# A helical minibinder on the surface of carpenter bee phospholipase A2

A leucine on one helix of phospholipase A2 from Xylocopa, the target here, sits within reach of both the second and third helices of a 63-residue minibinder. Around it lie other hydrophobic side chains, and farther along the site is a stretch rich in charges. Every structure and binding outcome described here is computed, not measured.

Target sequence: MHALRSSVLALWLCLHVSVRAWMTYRSANGLDEYEPEDRIIFVGTKWCGNGNVAEGPEDLGSLKETDACCREHDMCPDLIEAGQSKHGLTNTASYTRLNCACDEKFYNCLKNSSETGSGAVRFTYFTLLGTMCYRNEHPLICVKKGWFSCSKYELDQSQPKRYQWFDVSSNFAFPRMLT

Starting binder: NPYIDALKSLVKQTRDAKEAGDKKGAHRFSHAMIPLSISTYLDHPELRAEVKALFHQWVEVIN

Each round alters the parent sequence, meaning the best design so far, and is judged against it.

## The middle of helix 2

Round 1 makes the changes H31T and M33V. The binder's His31 rests against target Val43, while its Met33 has no lasting contact. The variant ranks higher and becomes the parent sequence. Neither new residue holds a contact, but binder Lys23 gains a salt bridge to target Asp38 and binder Asn63 reaches target Ser94, while binder His27 loses its hydrogen bonds to the target backbone. The benefit may come from this resettling and cannot be assigned to either change.

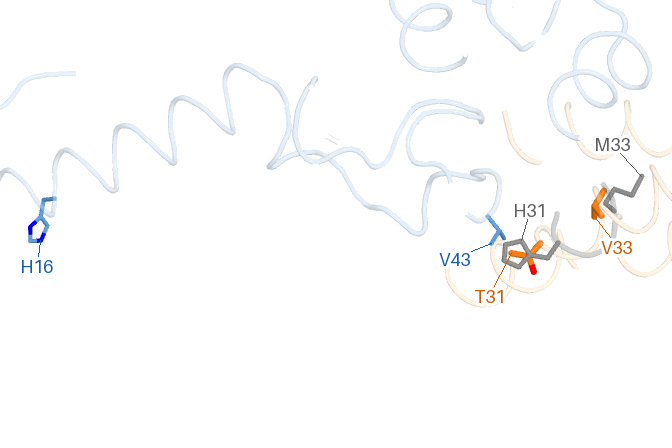
H31T and M33V near target His16 and Val43, with old side chains in gray, new ones in orange and target residues in blue. Throughout, dashed lines are the polar contacts of just the one model drawn; only those that persist from model to model count as bonds in the text.

## Helix 3 at the leucines, helix 2 at Glu37

Round 2 pairs K24E with F55I. Binder Lys24 lies against target Glu37, and binder Phe55, on helix 3, covers target Thr124, Leu128 and Leu129. By the model, this design is far less likely to bind. Of those partners, Ile55 keeps only Leu128 and Glu24 keeps none, and the binder's His56 and Val59 also lose contacts with the leucines. Isoleucine probably cannot fill the ring's space, and charge repulsion at position 24 may add to the cost.

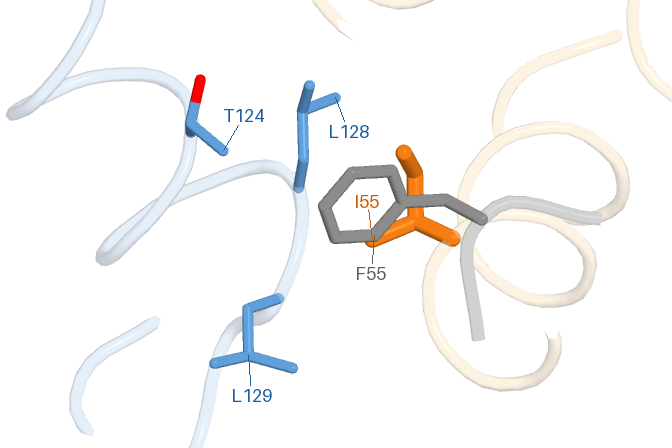
F55I beside target Thr124, Leu128 and Leu129.

In round 3, K24Q and K52E replace two binder lysines that touch target Glu37 and Leu128, respectively. The result ranks lower. Gln24 still meets Glu37, but Glu52 only grazes target Thr127. Lysine's long hydrocarbon stem may suit the leucine better than a carboxylate does, though the lost charge at position 24 could also matter.

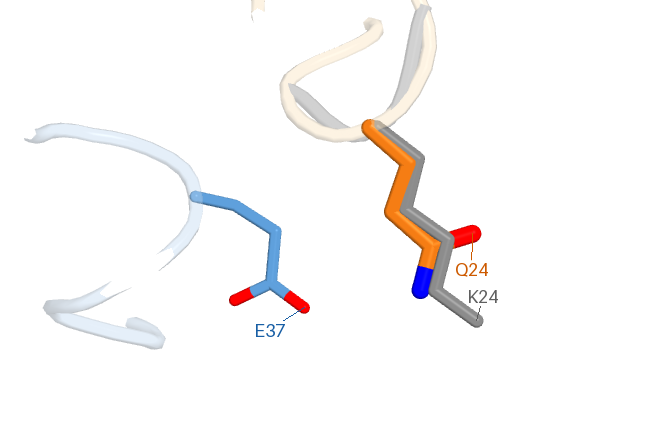
K24Q beside target Glu37, with the old binder superposed on the new pose.

Round 4 tries K24R and F55Y, at the binder lysine beside target Glu37 and the ring over target Thr124, Leu128 and Leu129. It underperforms badly in silico. The model finds no reliable placement, so there are no new contacts to read. One possibility is that tyrosine's hydroxyl is costly to bury in this largely nonpolar patch, but the arginine is not tested separately.

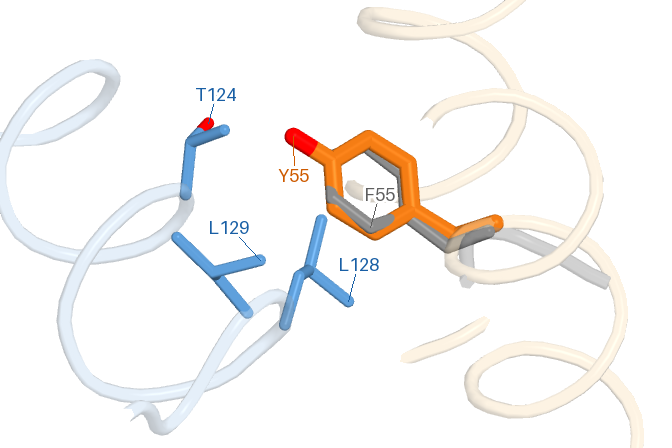
F55Y overlaid on the parent's pose, with target Thr124, Leu128 and Leu129.

## The start of helix 2 and the charged stretch

Round 5 brings A26M and H27Q. Binder Ala26 has no stable partner, and its neighbor His27 leans on target Ile40. This pair outperforms the parent sequence in silico and is carried forward. Met26 brushes Ile40, Gln27 brushes target Arg39 and Ile40, and binder Lys23 gains target Pro36. Such light contacts do not clearly explain the gain.

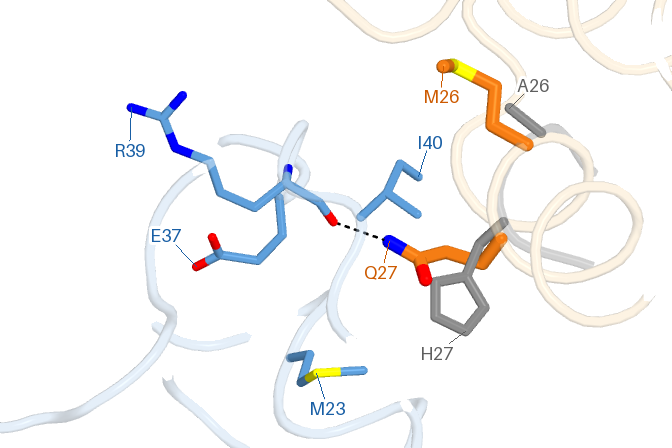
H27Q and A26M near target Glu37, Arg39 and Ile40, with the old binder superposed on the new pose.

Round 6 combines S9A, on helix 1, with K24E. In the current parent sequence, neither Ser9 nor Lys24 consistently touches the target. The ranking is about the same, and the parent stays. The new residues make no lasting contact either, and binder Lys23 slips off target Pro36. Position 24 thus appears tolerant here, which points toward Phe55 as the main loss in round 2, although that parent was different.

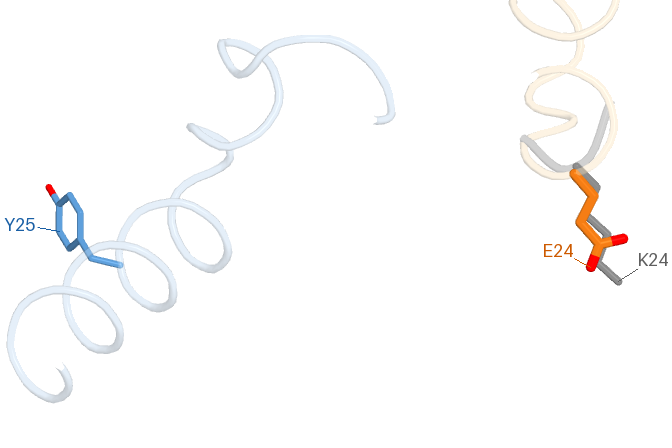
K24E shown with target Tyr25.

Round 7 makes K23R, Q27F, I38V and H56K together. Binder Lys23 touches target Pro36 and Asp38, Gln27 grazes target Arg39 and Ile40, and Ile38 sits on target Ala120 and Phe123. Binder His56 lies against target Leu129 and hydrogen-bonds to the backbone of both leucines. The design ranks far lower. The binder shifts, with Arg23 bonding to the backbone of target Asp32 and Phe27 making only glancing contacts. Val38 loses Ala120, and Lys56 loses the backbone bonds. Both losses are plausible causes, but the changes cannot be separated.

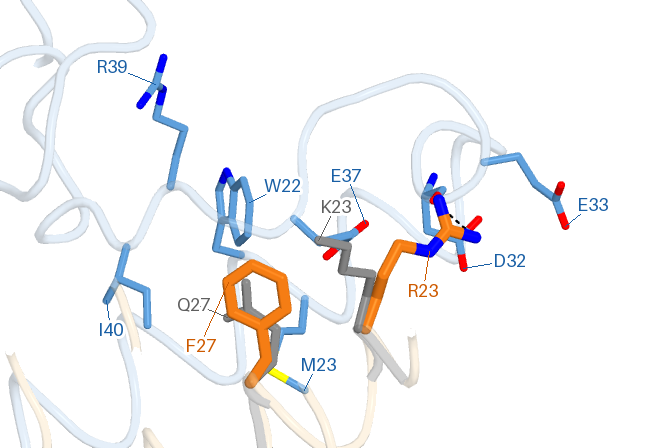
K23R and Q27F near target Asp32, Glu37, Arg39 and Ile40, with the old binder superposed on the new pose.

Round 8 alters both ends of helix 2 with K23E and L42I. Binder Lys23 contacts target Pro36 and Asp38, and binder Leu42 contacts target Phe123. The model rates this variant less likely to bind. In a shifted pose, Ile42 keeps Phe123 and adds target Met1, while Glu23 ends up close to target Glu37. Repulsion between those carboxylates is the likelier explanation.

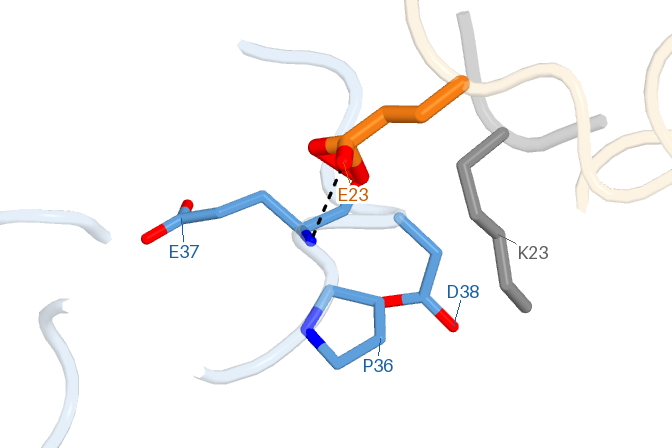
K23E beside target Pro36, Glu37 and Asp38.

## Across the hydrophobic face

Round 9 tests S9A with L42Q. Binder Ser9 has no regular partner, and Leu42 rests on target Phe123. The variant performs about as well in silico and is not adopted. Ala9 stays free, Gln42 still meets Phe123, binder Lys52 gains target Leu128, and binder Lys23 leaves target Pro36. Glutamine's methylene groups may supply all the packing that position 42 needs.

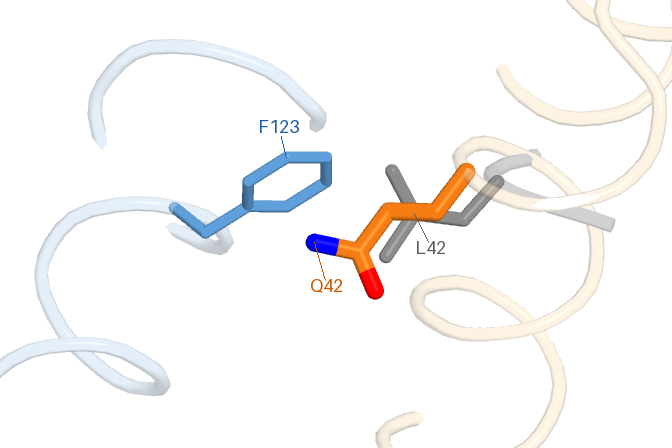
L42Q against target Phe123.

Round 10 introduces Q27E and S37D. Binder Gln27 lightly touches target Arg39 and Ile40, and binder Ser37 just reaches target Leu128. The design ranks far lower, and no dependable pose emerges. A charge next to the leucine would have to shed water without gaining a partner, which may be the problem, though Glu27 near the target's acidic stretch could contribute.

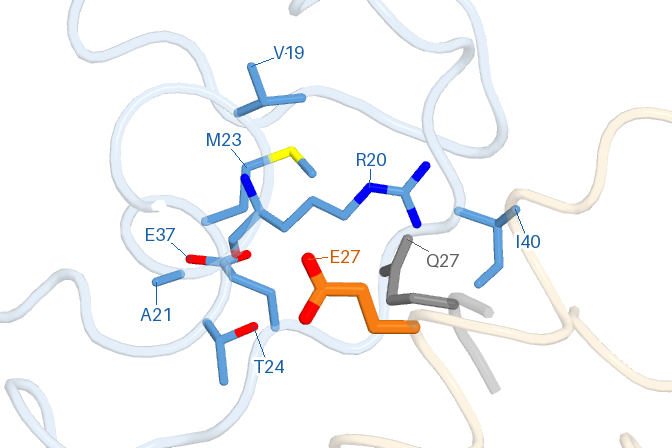
Q27E overlaid on the parent's pose, with target residues including Arg20, Glu37 and Ile40.

Round 11 changes helix 3 with F55L and I62T. Binder Phe55 spans target Thr124, Leu128 and Leu129, while binder Ile62 presses on target Ile40 and makes a backbone hydrogen bond with target Asn50. Binding becomes far less likely by the model, which cannot place the variant with any certainty. Both changes remove hydrophobic bulk, so either or both may leave the interface underfilled.

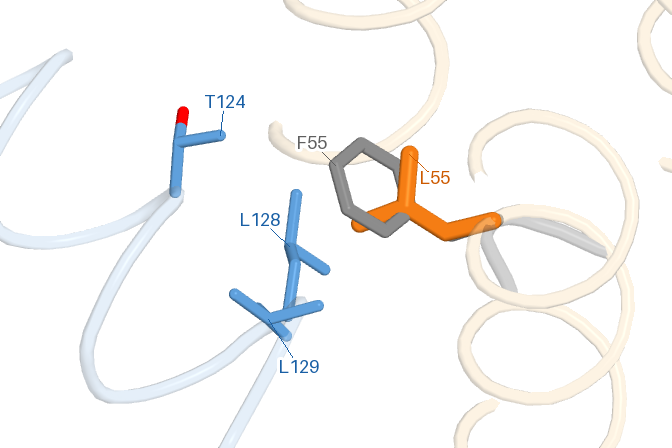
F55L overlaid on the parent's pose, with target Thr124, Leu128 and Leu129.

## The target loop from Ile40 to Val43

Round 12 makes Q27V and S30Y. Binder Gln27 skims target Arg39 and Ile40, and binder Ser30 sits against that same isoleucine. The pair underperforms by a wide margin in silico. Tyr30 contacts target Ile40 and Ile41 and bonds to the latter's backbone, and Val27 meets target Pro36. However, the binder moves, so its Trp58 leaves Ile40 and its Ile62 loses the bond with target Asn50. The large ring may win local contacts by displacing helix 3.

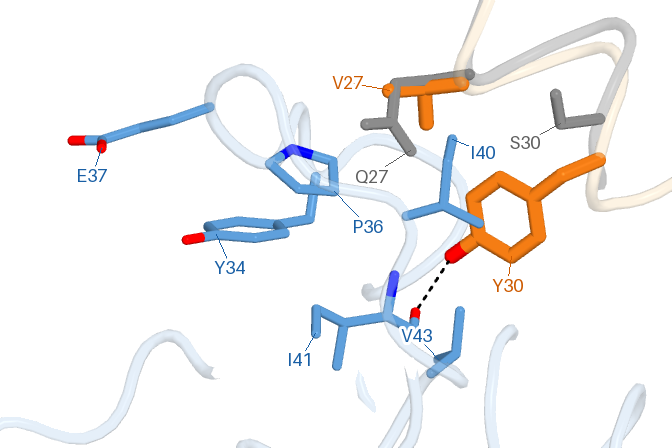
S30Y and Q27V near target Pro36, Ile40 and Ile41, with the old binder superposed on the new pose.

Round 13 tries T31F and T40V. Binder Thr31 only grazes target Val43, and binder Thr40 has no persistent contact. The ranking hardly moves, so the parent sequence is kept. Phe31 spreads over target Val19, Met23 and Val43, while Val40 remains unengaged. The added contact brings no evident benefit, suggesting that position 31 is peripheral.

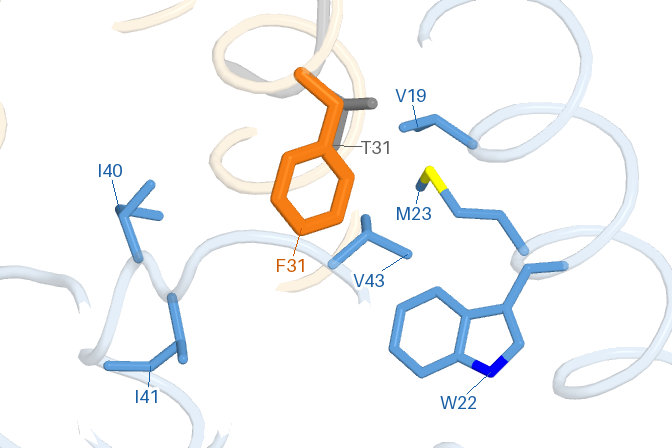
T31F near target Val19, Met23 and Val43, with the old binder superposed on the new pose.

Round 14 applies M26A and T31Q, where binder Met26 and Thr31 brush target Ile40 and Val43, respectively. By the model, the variant is about as likely to bind, and it is set aside. The pose shifts, Ala26 still brushes Ile40, and Gln31 contacts Val43 and bonds to the backbone of target Ile41. Unless the effects cancel, neither position seems demanding.

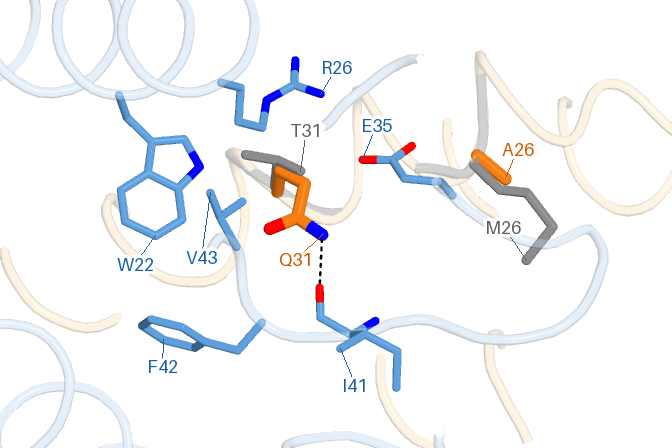
T31Q and M26A near target Ile41, Phe42 and Val43, with the old binder superposed on the new pose.

## Along the lengths of the helices

Round 15 combines S9A, K24E, P35A and L42Q. Binder Ser9, Lys24 and Pro35 have no stable contacts, and Leu42 touches target Phe123. This design ranks higher and becomes the parent sequence. Gln42 keeps Phe123, the other new residues stay unengaged, and binder Lys23 loses target Pro36, so these contacts do not explain the gain. The other changes were neutral in rounds 6 and 9, which makes P35A the leading candidate, though it is never tested alone. Proline lacks the backbone NH that a helix uses for hydrogen bonding, and alanine may steady helix 2.

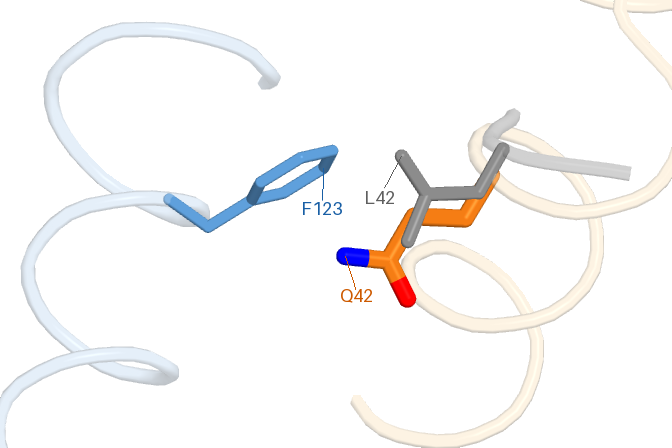
L42Q beside target Phe123.

Round 16 makes Q27V, K52A, V59L and N63K. In this parent, binder Gln27 bonds to the backbone of target Ile41, Lys52 lies on target Leu128, and Val59 meets target Tyr95 and Leu129. Binder Asn63 hydrogen-bonds to target Tyr34 and touches target Ser94. The variant ranks far lower and has no trustworthy pose. Lost hydrogen bonds, lost packing at position 52 and crowding at position 59 are all possible reasons.

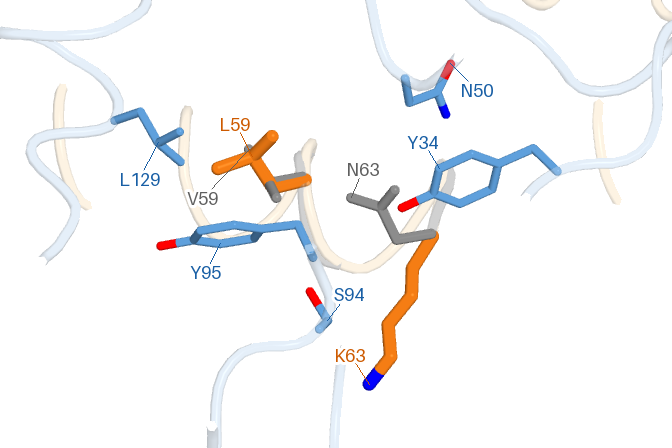
V59L and N63K overlaid on the parent's pose, with target Tyr34, Asn50, Ser94, Tyr95 and Leu129.

## The whole interface

The best design is the one from round 15, carrying S9A, K24E, A26M, H27Q, H31T, M33V, P35A and L42Q. It ranks far higher than the starting binder, and its interface is predicted with confidence.

Final binder: NPYIDALKALVKQTRDAKEAGDKEGMQRFSTAVIALSISTYQDHPELRAEVKALFHQWVEVIN

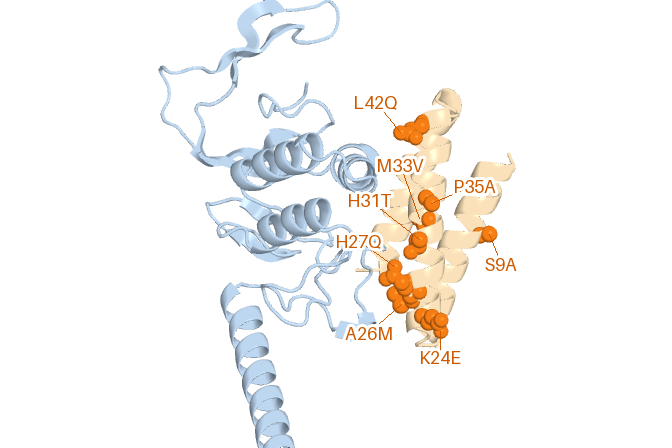
The final complex, with the target in pale blue, the binder in pale orange and side chains that differ from the start as orange spheres.

The predictions favor a binder that covers two hydrophobic areas. On the target helix from Ala120 to Leu129, the binder's Ile38, Tyr41, Phe55, Val59 and the stem of Lys52 supply the packing. Phenylalanine looks especially well suited to position 55, since designs with isoleucine, leucine or tyrosine there all rank far lower, though each carries a second change. At target Ile40 and Phe42, the favored design uses nonpolar Ile34, Trp58 and Ile62, with a small serine at position 30.

Around these areas, the predictions favor hydrogen-bonding side chains: binder His56 and Gln27 to the target backbone, Glu60 to target Ser94, and Asn63 to target Tyr34. Binder positions 24, 26, 31 and 42 allow more freedom, and helix 2 appears better off without its proline. Judging from changes made in combination, the things to avoid are an acid at binder position 23 or 37, a bulky ring at 30, smaller side chains at 38, 55 or 62, and any new contact that pulls helix 3 out of place.